# Side-chain swaps in an antibody Fv designed against an alphaproteobacterial antitoxin

An arginine in the C-terminal loop of the target, an antitoxin from Alphaproteobacteria, marked the site, placing a positive charge just ahead of a run of nonpolar residues. All effects described here rest on how a structure prediction rated the interface, so structures and outcomes alike were computed rather than measured.

Target sequence: MALDPEEFVTLTDHGSMKLRAAVSRAMTLLPKERKRTTIVREGEPAILNFDQIKNLAAQWNERLVPID

Starting Fv: VH: EVQLVQSGAEVKKPGSSVKVSCKASGGTLSNYYVSWVRQAPGQGLEWMGVILPTSGRTNYAQKFQGRVTITADESTSTAYMELSSLRSEDTAVYYCARQGLVELYFDSWGQGTLVTVSS VL: NFMLTQPHSVSESPGKTVTISCTRSSGDSGNFLVQWYQQRPGSAPTTVIYEAELRPSGVPDRFSGSIDSSSNSASLTISGLKTEDEADYYCQSIDELKRQLVFGGGTKLTVL

Backbone model:
């Protein structure tokens, strides 16, 4: 699915931010926190679970090794 | 299982350059980051830089900026690290290590390449 | 860059438990994801813990990792120590502000 990385979303328990930032932030959470971690957005799908967040992070190269 | 096979040991004079290769066998570098890490005798691990082979994008440790060049050839599953203006303190074992795009760990390390810099 | 500080050495007897600390010198007070590597003499490192607390396949469950975000510290705990655990152990994290991958100085574990 093609989501807009610049749309504003809510990262559950962490507030509103751009989708790219929410994905990056979620990937820094401890594994034990991940099961309840979701992104809530205005479009479809309205809720992204952690597996979907992980896939976006991989797609956008948002994990984790510092690349320019 | 994937094996990262590095080029053989080298003896270099100060002021010269060295280029070490790292080839994935039984696996791929596609969808992986490749880092180069060195270890001087009796010392700890020191990160030198990283490449994403599918794009060629790199980032270098501040200490090595201007002296290190990391490249990759995705078609041959080979990464390269070149260090220029060698000094005696560059004597070390140089490792390549592969990391997936999602999980934060090096899932494979090369065997290491000893580079000795001496007059 | 921040630094990751480890004790230079630790020692303990077979069958006992040892904890190796890794303290981040600066950064946010939130969580930080730490990797732990084991390096036996003459060998390349291998991963024993990643993302603070996860074990790669094949790593025994006597290796565990934890984080204390309030003190910017991580720990590697090895229970039921075996002589083959004698090695150097490195923690590693990412300095996101400086875009740098950082290793700790390493800890030599001696199993007596």
């Amino acid at each position: 699915m093609a989501l807009d990385p610049e749309e504003f979303v809510t990262l559950t328990d962490h507030g509103s931010m751009k989708l790219r930032a929410a994905v990056s932030r979620a990937m820094t959470l401890l594994p034990k926190e991940r099961k309840r971690t979701t992104i809530v957005r205005e479009g479809e799908p309205a809720i992204l679970n952690f597996d979907q967040i992980k896939n976006l992070a991989a797609q956008w190269n948002e994990r984790l090794v510092p690349i320019d | 299982e994937v094996q990262l096979v590095q080029s053989g040991a080298e003896v270099k004079k100060p002021g010269s350059s060295v280029k070490v290769s790292c080839k994935a066998s039984g696996g791929t570098l596609s969808n992986y980051y490749v880092s180069w890490v060195r270890q001087a005798p009796g010392q700890g691990l020191e990160w030198m830089g990283v490449i994403l082979p599918t794009s060629g994008r790199t980032n270098y440790a501040q200490k090595f900026q201007g002296r290190v060049t990391i490249t990759a050839d995705e078609s041959t599953s080979t990464a390269y690290m070149e260090l220029s203006s060698l000094r005696s303190e560059d004597t070390a074992v140089y490792y390549c290590a592969r990391q997936g795009l999602v999980e934060l760990y090096f899932d494979s390390w090369g065997q290491g390449t000893l580079v000795t810099v001496s007059s | 860059n921040f630094m990751l500080t480890q004790p230079h050495s630790v020692s303990e007897s077979p069958g006992k438990t040892v904890t190796i600390s890794c303290t981040r010198s600066s950064g946010d007070s939130g969580n930080f994801l730490v990797q732990w590597y084991q390096q036996r003499p003459g060998s390349a490192p291998t991963t024993v813990i990643y993302e603070a607390e996860l074990r790669p396949s094949g790593v025994p469950d006597r290796f565990s990792g934890s984080i204390d975000s309030s003190s910017n510290s991580a720990s590697l705990t090895i229970s039921g120590l075996k002589t083959e655990d004698e090695a150097d152990y490195y923690c590693q994290s990412i300095d996101e502000l400086k875009r740098q991958l950082v290793f700790g100085g390493g800890t030599k574990l001696t199993v007596l």

H: and L: denote the antibody's heavy and light chains, and target residues have no prefix. Numbering is sequential along each chain.

In the starting model, CDR-H3 lay against K54, A58, R63 and L64, while the other heavy-chain loops reached N61, V65 and I67. The light chain covered T28, L30, P31 and L64, and L:E51 formed a salt bridge with R34. Each variant was made from, and compared with, the best design so far, called the parent.

(1) The first variant combined H:L52E and H:L104I. H:L52, in CDR-H2, had rested against N61, and H:L104, in CDR-H3, against R63 and L64. The variant ranked worse, and the starting design remained the parent. No reliable binding pose emerged. Either the added charge or the branching of isoleucine near the backbone may have disturbed the fit.

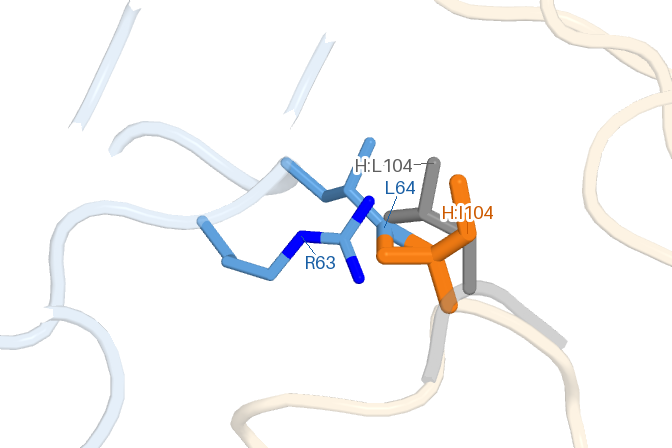
H:L104I beside R63 and L64, with the old side chain in gray, the new one in orange and target residues in blue. The close-ups each come from a single predicted structure, whose polar contacts are dashed; only those that persist from model to model count as bonds in the text.

(2) H:Q99L and H:L101K in CDR-H3 were joined by L:A52V in CDR-L2 and L:I94T in CDR-L3. H:Q99 had lacked a stable contact, H:L101 had touched A58, L:A52 had grazed L30, and L:I94 had touched L64. The modelled interface improved, and this variant became the parent. H:L99 now met L64 as L:T94 drew back from it, H:K101 hydrogen-bonded to the A58 backbone, and L:V52 reached P31. H:Y33 and L:R99 also gained hydrogen bonds to the C-terminal loop's backbone. Better polar anchoring plausibly helped, although no swap was isolated.

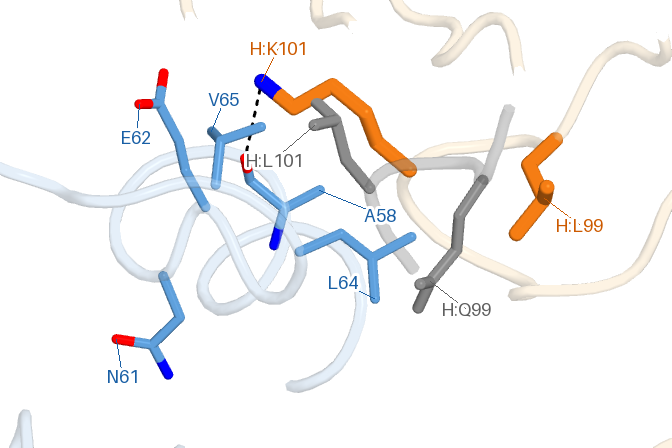
H:L101K and H:Q99L with A58, N61, E62, L64 and V65.

(3) H:N59Q in CDR-H2 was paired with L:L101F in CDR-L3. The asparagine had hydrogen-bonded to the L64 backbone and touched V65, and the leucine had lain against L64. The ranking was essentially unchanged, so the parent was kept. The pose shifted, bringing H:Q59 onto P66 and I67 and L:F101 onto P66, while H:Y33 lost its hold on R63 and L64. Gains near the terminus apparently offset losses earlier in the loop.

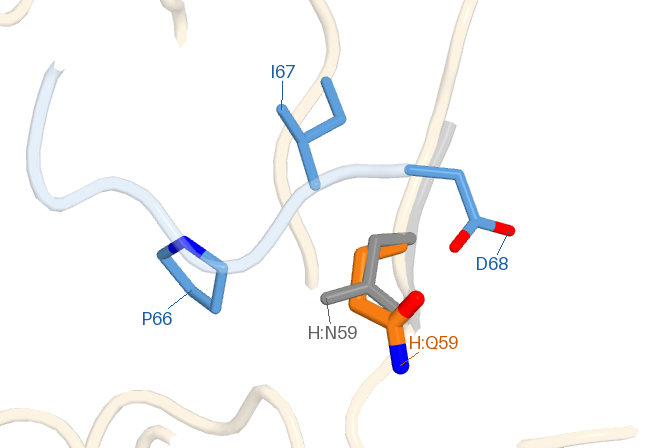
H:N59Q near P66, I67 and D68, with the parent superimposed on the new pose.

(4) The next swaps were H:Y33N and L:L101M. H:Y33, in CDR-H1, had hydrogen-bonded to the backbone of R63 and L64 and covered L64 and V65, while L:L101 had touched L64. The variant came out ahead in the prediction, and both swaps were carried forward. H:N33 hydrogen-bonded to N61, and L:M101 stayed on L64. L:R99 gained a bond to the E62 backbone, though H:K101 lost its bond to A58. The smaller amide, the flexible methionine or both may have let the loop settle more comfortably.

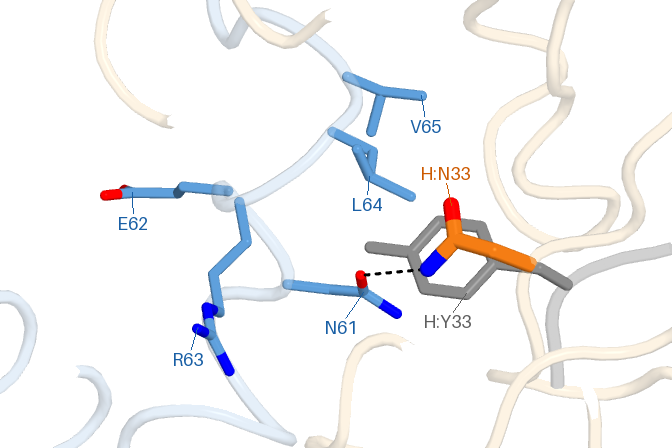
H:Y33N alongside the target segment from N61 to V65.

(5) H:L52H and H:L104H replaced leucines that had contacted N61 and V65, and R63 and L64, respectively. This variant ranked lower and was dropped. H:H52 kept the same neighbours, whereas H:H104 hydrogen-bonded to R63 but left L64, as did H:L99. The new polar contact probably did not repay the lost nonpolar cover of L64.

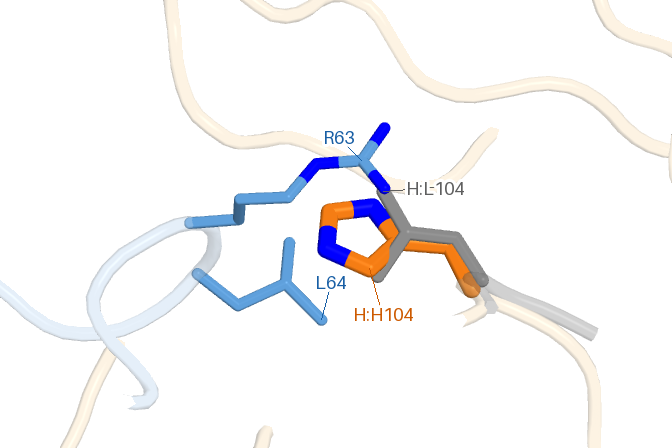
H:L104H next to R63 and L64.

(6) H:G100E, H:K101L, L:L33I and L:E96F were made together. H:G100 had held no lasting contact, and H:K101 had only brushed A58 and N61. L:L33 in CDR-L1 and L:E96 in CDR-L3 had both touched T28, the glutamate also forming a salt bridge with R63. The modelled interaction became much weaker, and the parent stood. H:E100 found no partner, H:L101 remained marginal, and L:I33 moved to L30. L:F96 lay against T28 and R63 but could not balance the arginine's charge, a likely contributor to the decline.

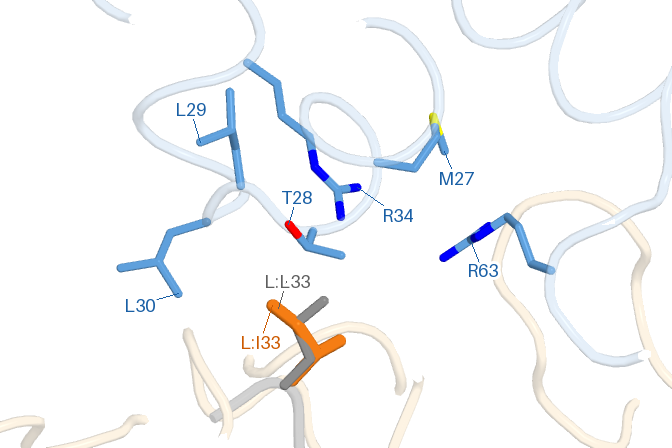
L:L33I with M27, T28, L29, L30, R34 and R63.

(7) This variant carried H:E103Q, H:L104N, L:R99L and L:M101L. H:E103 had formed a salt bridge with K54, H:L104 had touched R63 and L64, and L:M101 had touched L64. L:R99, in CDR-L3, had bonded to the E62 backbone and lain along R63, L64 and P66. The variant ranked far worse and was discarded. The salt bridge vanished, H:N104 only grazed R63, and L:L101 only grazed L64. New hydrogen bonds to R63, and contacts of L:L99 with L64, V65 and P66, seemingly could not compensate.

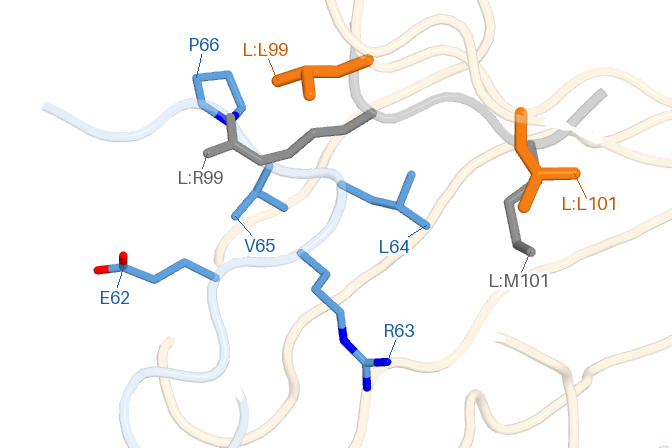
L:R99L and L:M101L beside the target segment from E62 to P66.

(8) H:N33Q and H:L52A were combined with L:L33I and L:E96L. H:N33 had hydrogen-bonded to N61, H:L52 had touched N61 and V65, both light-chain residues had met T28, and L:E96 had paired with R63. The prediction put this variant far behind the parent, which was retained. The antibody could not be placed with confidence, so contacts offered no explanation. Like variant 6, it carried L:L33I and lacked the acid facing R63.

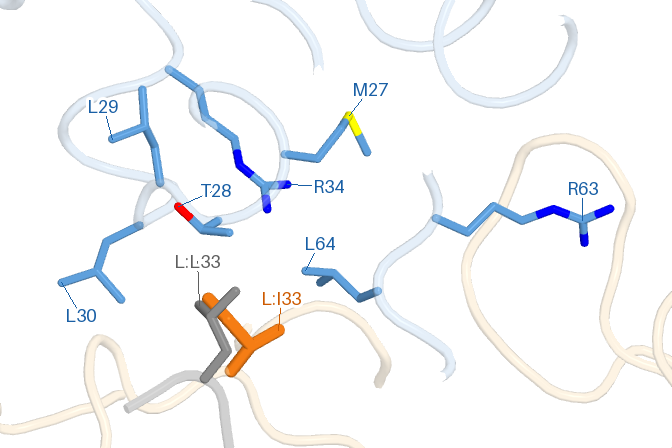
L:L33I among target residues including T28, L30, R34, R63 and L64.

(9) H:N59Q was tried with H:V102L. H:N59 had bonded to the L64 backbone, while H:V102, in CDR-H3, had touched M27 and A58 and hydrogen-bonded to R63 through its own backbone. The modelled interface deteriorated sharply, and neither swap was kept. H:L102 lay against K54, N55 and A58, its backbone bond switching from R63 to K54, and H:Q59 lost the bond to L64. The longer side chains may have pushed these loops out of register.

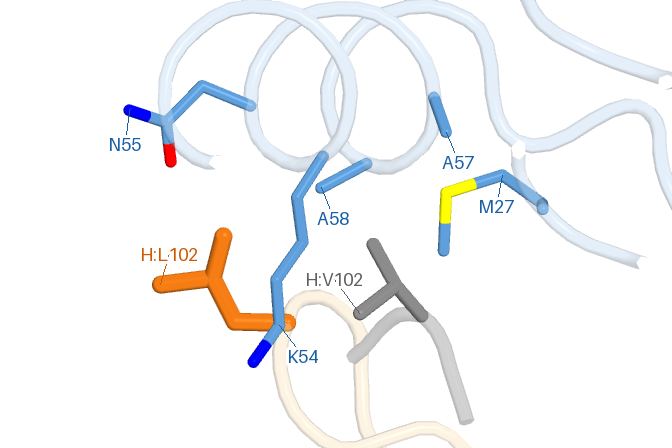
H:V102L with M27, K54, N55, A57 and A58.

(10) H:L52I and H:V102A altered the leucine on N61 and V65 and the valine on M27 and A58. The variant ranked higher and became the parent. H:I52 kept the same partners, while H:A102 sat against K54, A57 and A58 with its backbone bond to R63 intact. H:N59 gained contact with V65 and P66, and H:K101 with A58. Alanine may have allowed a closer approach to the helix, although its effect was not separated from that of isoleucine.

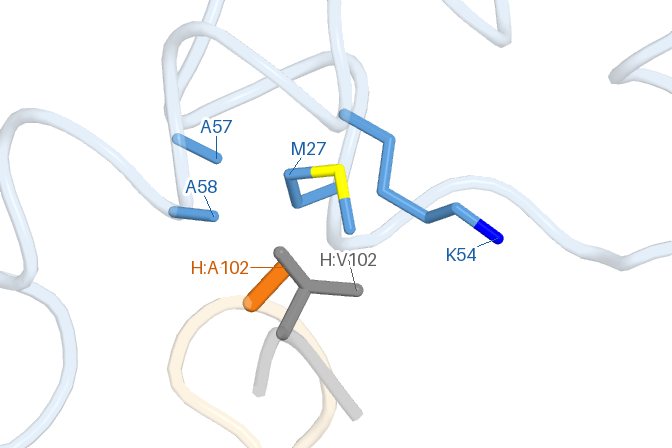
H:V102A with M27, K54, A57 and A58.

(11) H:K101Y was paired with L:R99L. The lysine had rested on A58 and N61, and the arginine had bonded to the E62 backbone while running along R63 to P66. The modelled interaction weakened, leaving the parent in place. H:Y101 kept the lysine's neighbours, but L:L99 reached only L64, V65 and P66. Leucine is shorter and its side chain cannot donate a hydrogen bond, so losing E62 and R63 was the likelier cause.

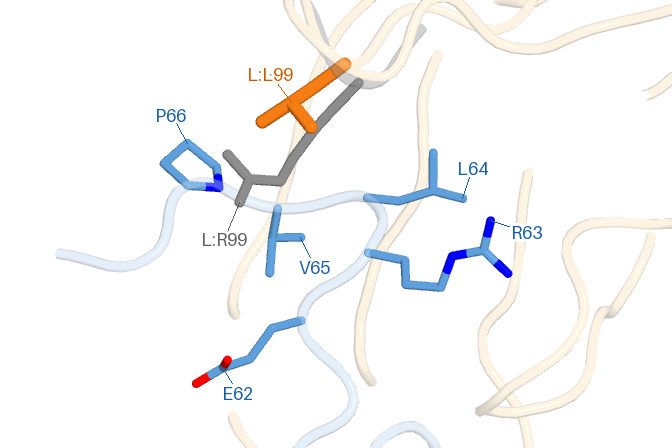
L:R99L beside E62, R63, L64, V65 and P66.

(12) H:I52L, H:K101L, L:V52A and L:M101L each restored a starting residue. H:I52 had touched N61 and V65, H:K101 had touched A58 and N61, L:V52 had skimmed L30 and P31, and L:M101 had met L64. The variant ranked far lower and was set aside. Apart from a faint touch on P31, the contacts persisted, so they did not explain the drop. Finer differences in shape or charge may have mattered.

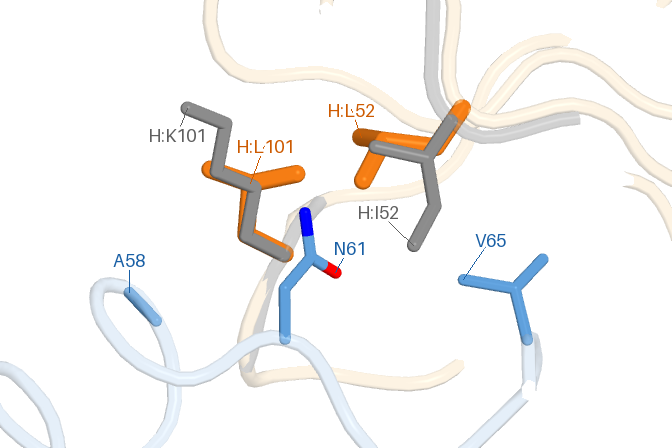
H:K101L and H:I52L near A58, N61 and V65.

(13) H:I52Y and L:T94I changed the isoleucine on N61 and V65 and a threonine that had scarcely reached L64. This variant came out far behind in the prediction and was not adopted. Both new residues kept the old partners, but H:N59 lost V65, H:K101 lost N61, and the framework residue L:I67 lost L30. The bulky tyrosine may have held its neighbours away from the target.

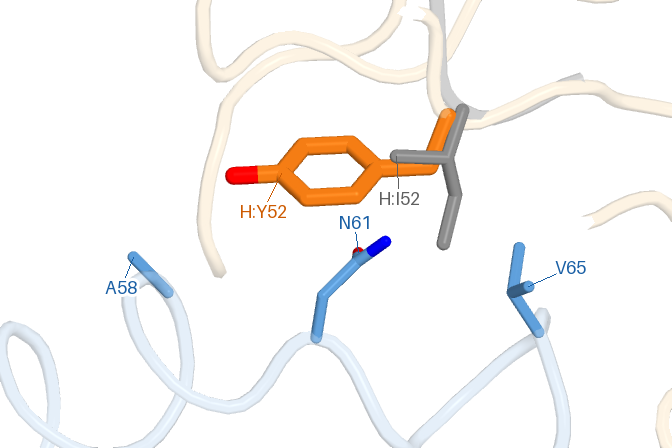
H:I52Y with A58, N61 and V65.

(14) H:R57K, H:A102S, L:E53L and L:R99Y came together. H:R57, in CDR-H2, had touched V65 and I67 and bonded to the P66 backbone. H:A102 had sat against K54, A57 and A58, L:E53 in CDR-L2 had grazed P31, and L:R99 had spanned E62 to P66. The variant ranked much worse, so the parent stayed. No dependable pose was found, which left the cause open, though removing both loop-contacting arginines could have contributed.

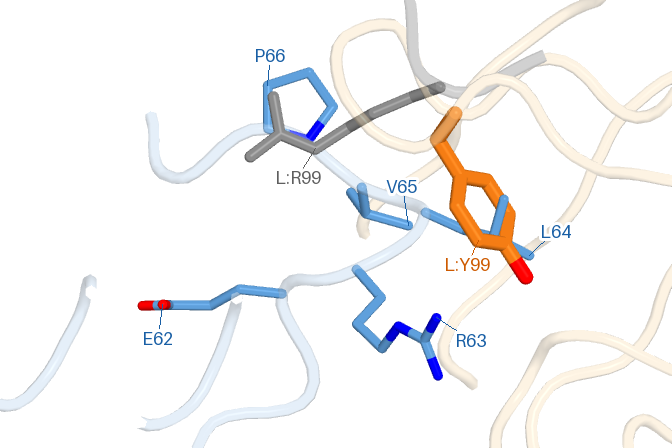
L:R99Y near E62 to P66, with the variant superimposed on the parent's pose.

(15) H:R57S and H:E103D shortened the arginine on V65, P66 and I67 and the glutamate paired with K54. The variant ranked about level with the parent, which was kept. H:S57 only brushed V65, while H:D103 preserved the salt bridge. Unless the swaps offset each other, this suggested that the arginine's contacts were dispensable and that either acid could serve K54.

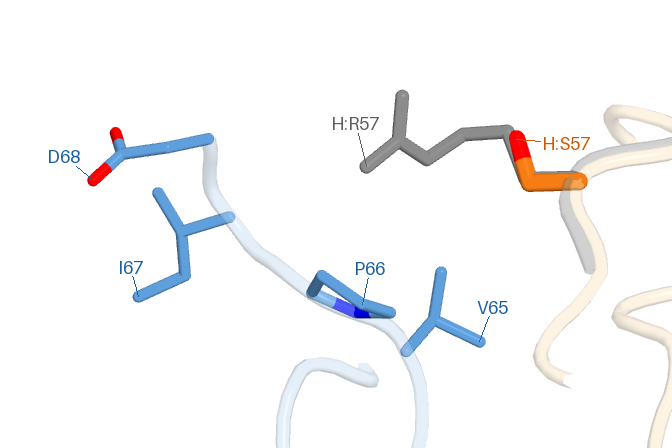
H:R57S beside V65, P66, I67 and D68.

(16) H:T58P in CDR-H2 accompanied H:L104R. The threonine had made glancing contact with V65, and the leucine had lain against R63 and L64. The modelled interface deteriorated greatly, and the swaps were rejected. H:R104 brought a positive charge close to R63, H:P58 made no stable contact, and H:N33 lost its bond to N61. Repulsion was a likely cause, although proline may also have distorted CDR-H2.

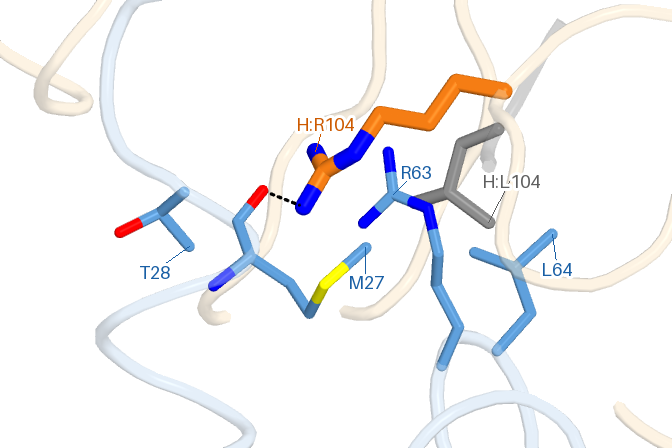
H:L104R with M27, T28, R63 and L64.

The best design overall was variant 10, which carried H:Y33N, H:L52I, H:Q99L, H:L101K, H:V102A, L:A52V, L:I94T and L:L101M. It ranked far better than the start, and its interface was predicted with moderate confidence.

Final Fv: VH: EVQLVQSGAEVKKPGSSVKVSCKASGGTLSNYNVSWVRQAPGQGLEWMGVIIPTSGRTNYAQKFQGRVTITADESTSTAYMELSSLRSEDTAVYYCARLGKAELYFDSWGQGTLVTVSS VL: NFMLTQPHSVSESPGKTVTISCTRSSGDSGNFLVQWYQQRPGSAPTTVIYEVELRPSGVPDRFSGSIDSSSNSASLTISGLKTEDEADYYCQSTDELKRQMVFGGGTKLTVL

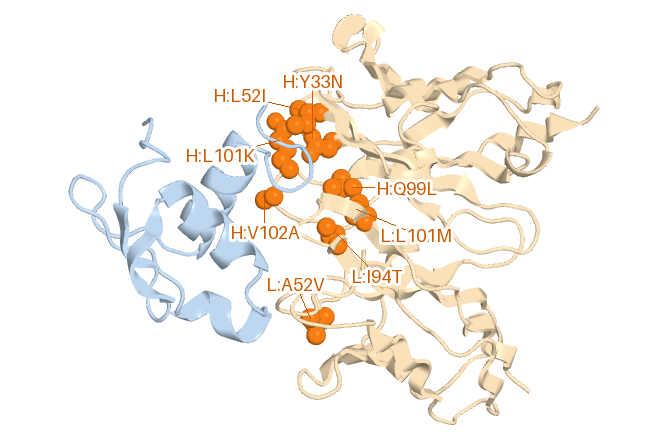
The whole final complex, with the target in pale blue, the antibody in pale orange and side chains that differ from the start as orange spheres.

Because swaps always came in groups, the preferences at single positions remained inferences. The predictions favored a binder centred on R63 and L64, with an acid at L:96 facing the arginine and nonpolar side chains at H:50, H:104 and L:101 around the leucine. Hydrogen-bond donors secured the surrounding loop: asparagine at H:33 for N61, asparagine at H:59 for the L64 backbone, and arginine at L:99 for the E62 backbone. Isoleucine suited H:52, over N61 and V65, whereas the reach of H:R57 to I67 appeared optional.

Along the helix, the favored combination was lysine at H:101, a small alanine at H:102 and an acid at H:103 for K54. The light chain supplied nonpolar cover for T28, L30 and P31, and a glutamate at L:51 for R34. The predictions disfavored variants that replaced leucine at H:104, particularly with asparagine or arginine, or removed the acids facing R63 and K54. They also went against those that gave up L:R99, enlarged H:102, or put a charged or aromatic residue at H:52.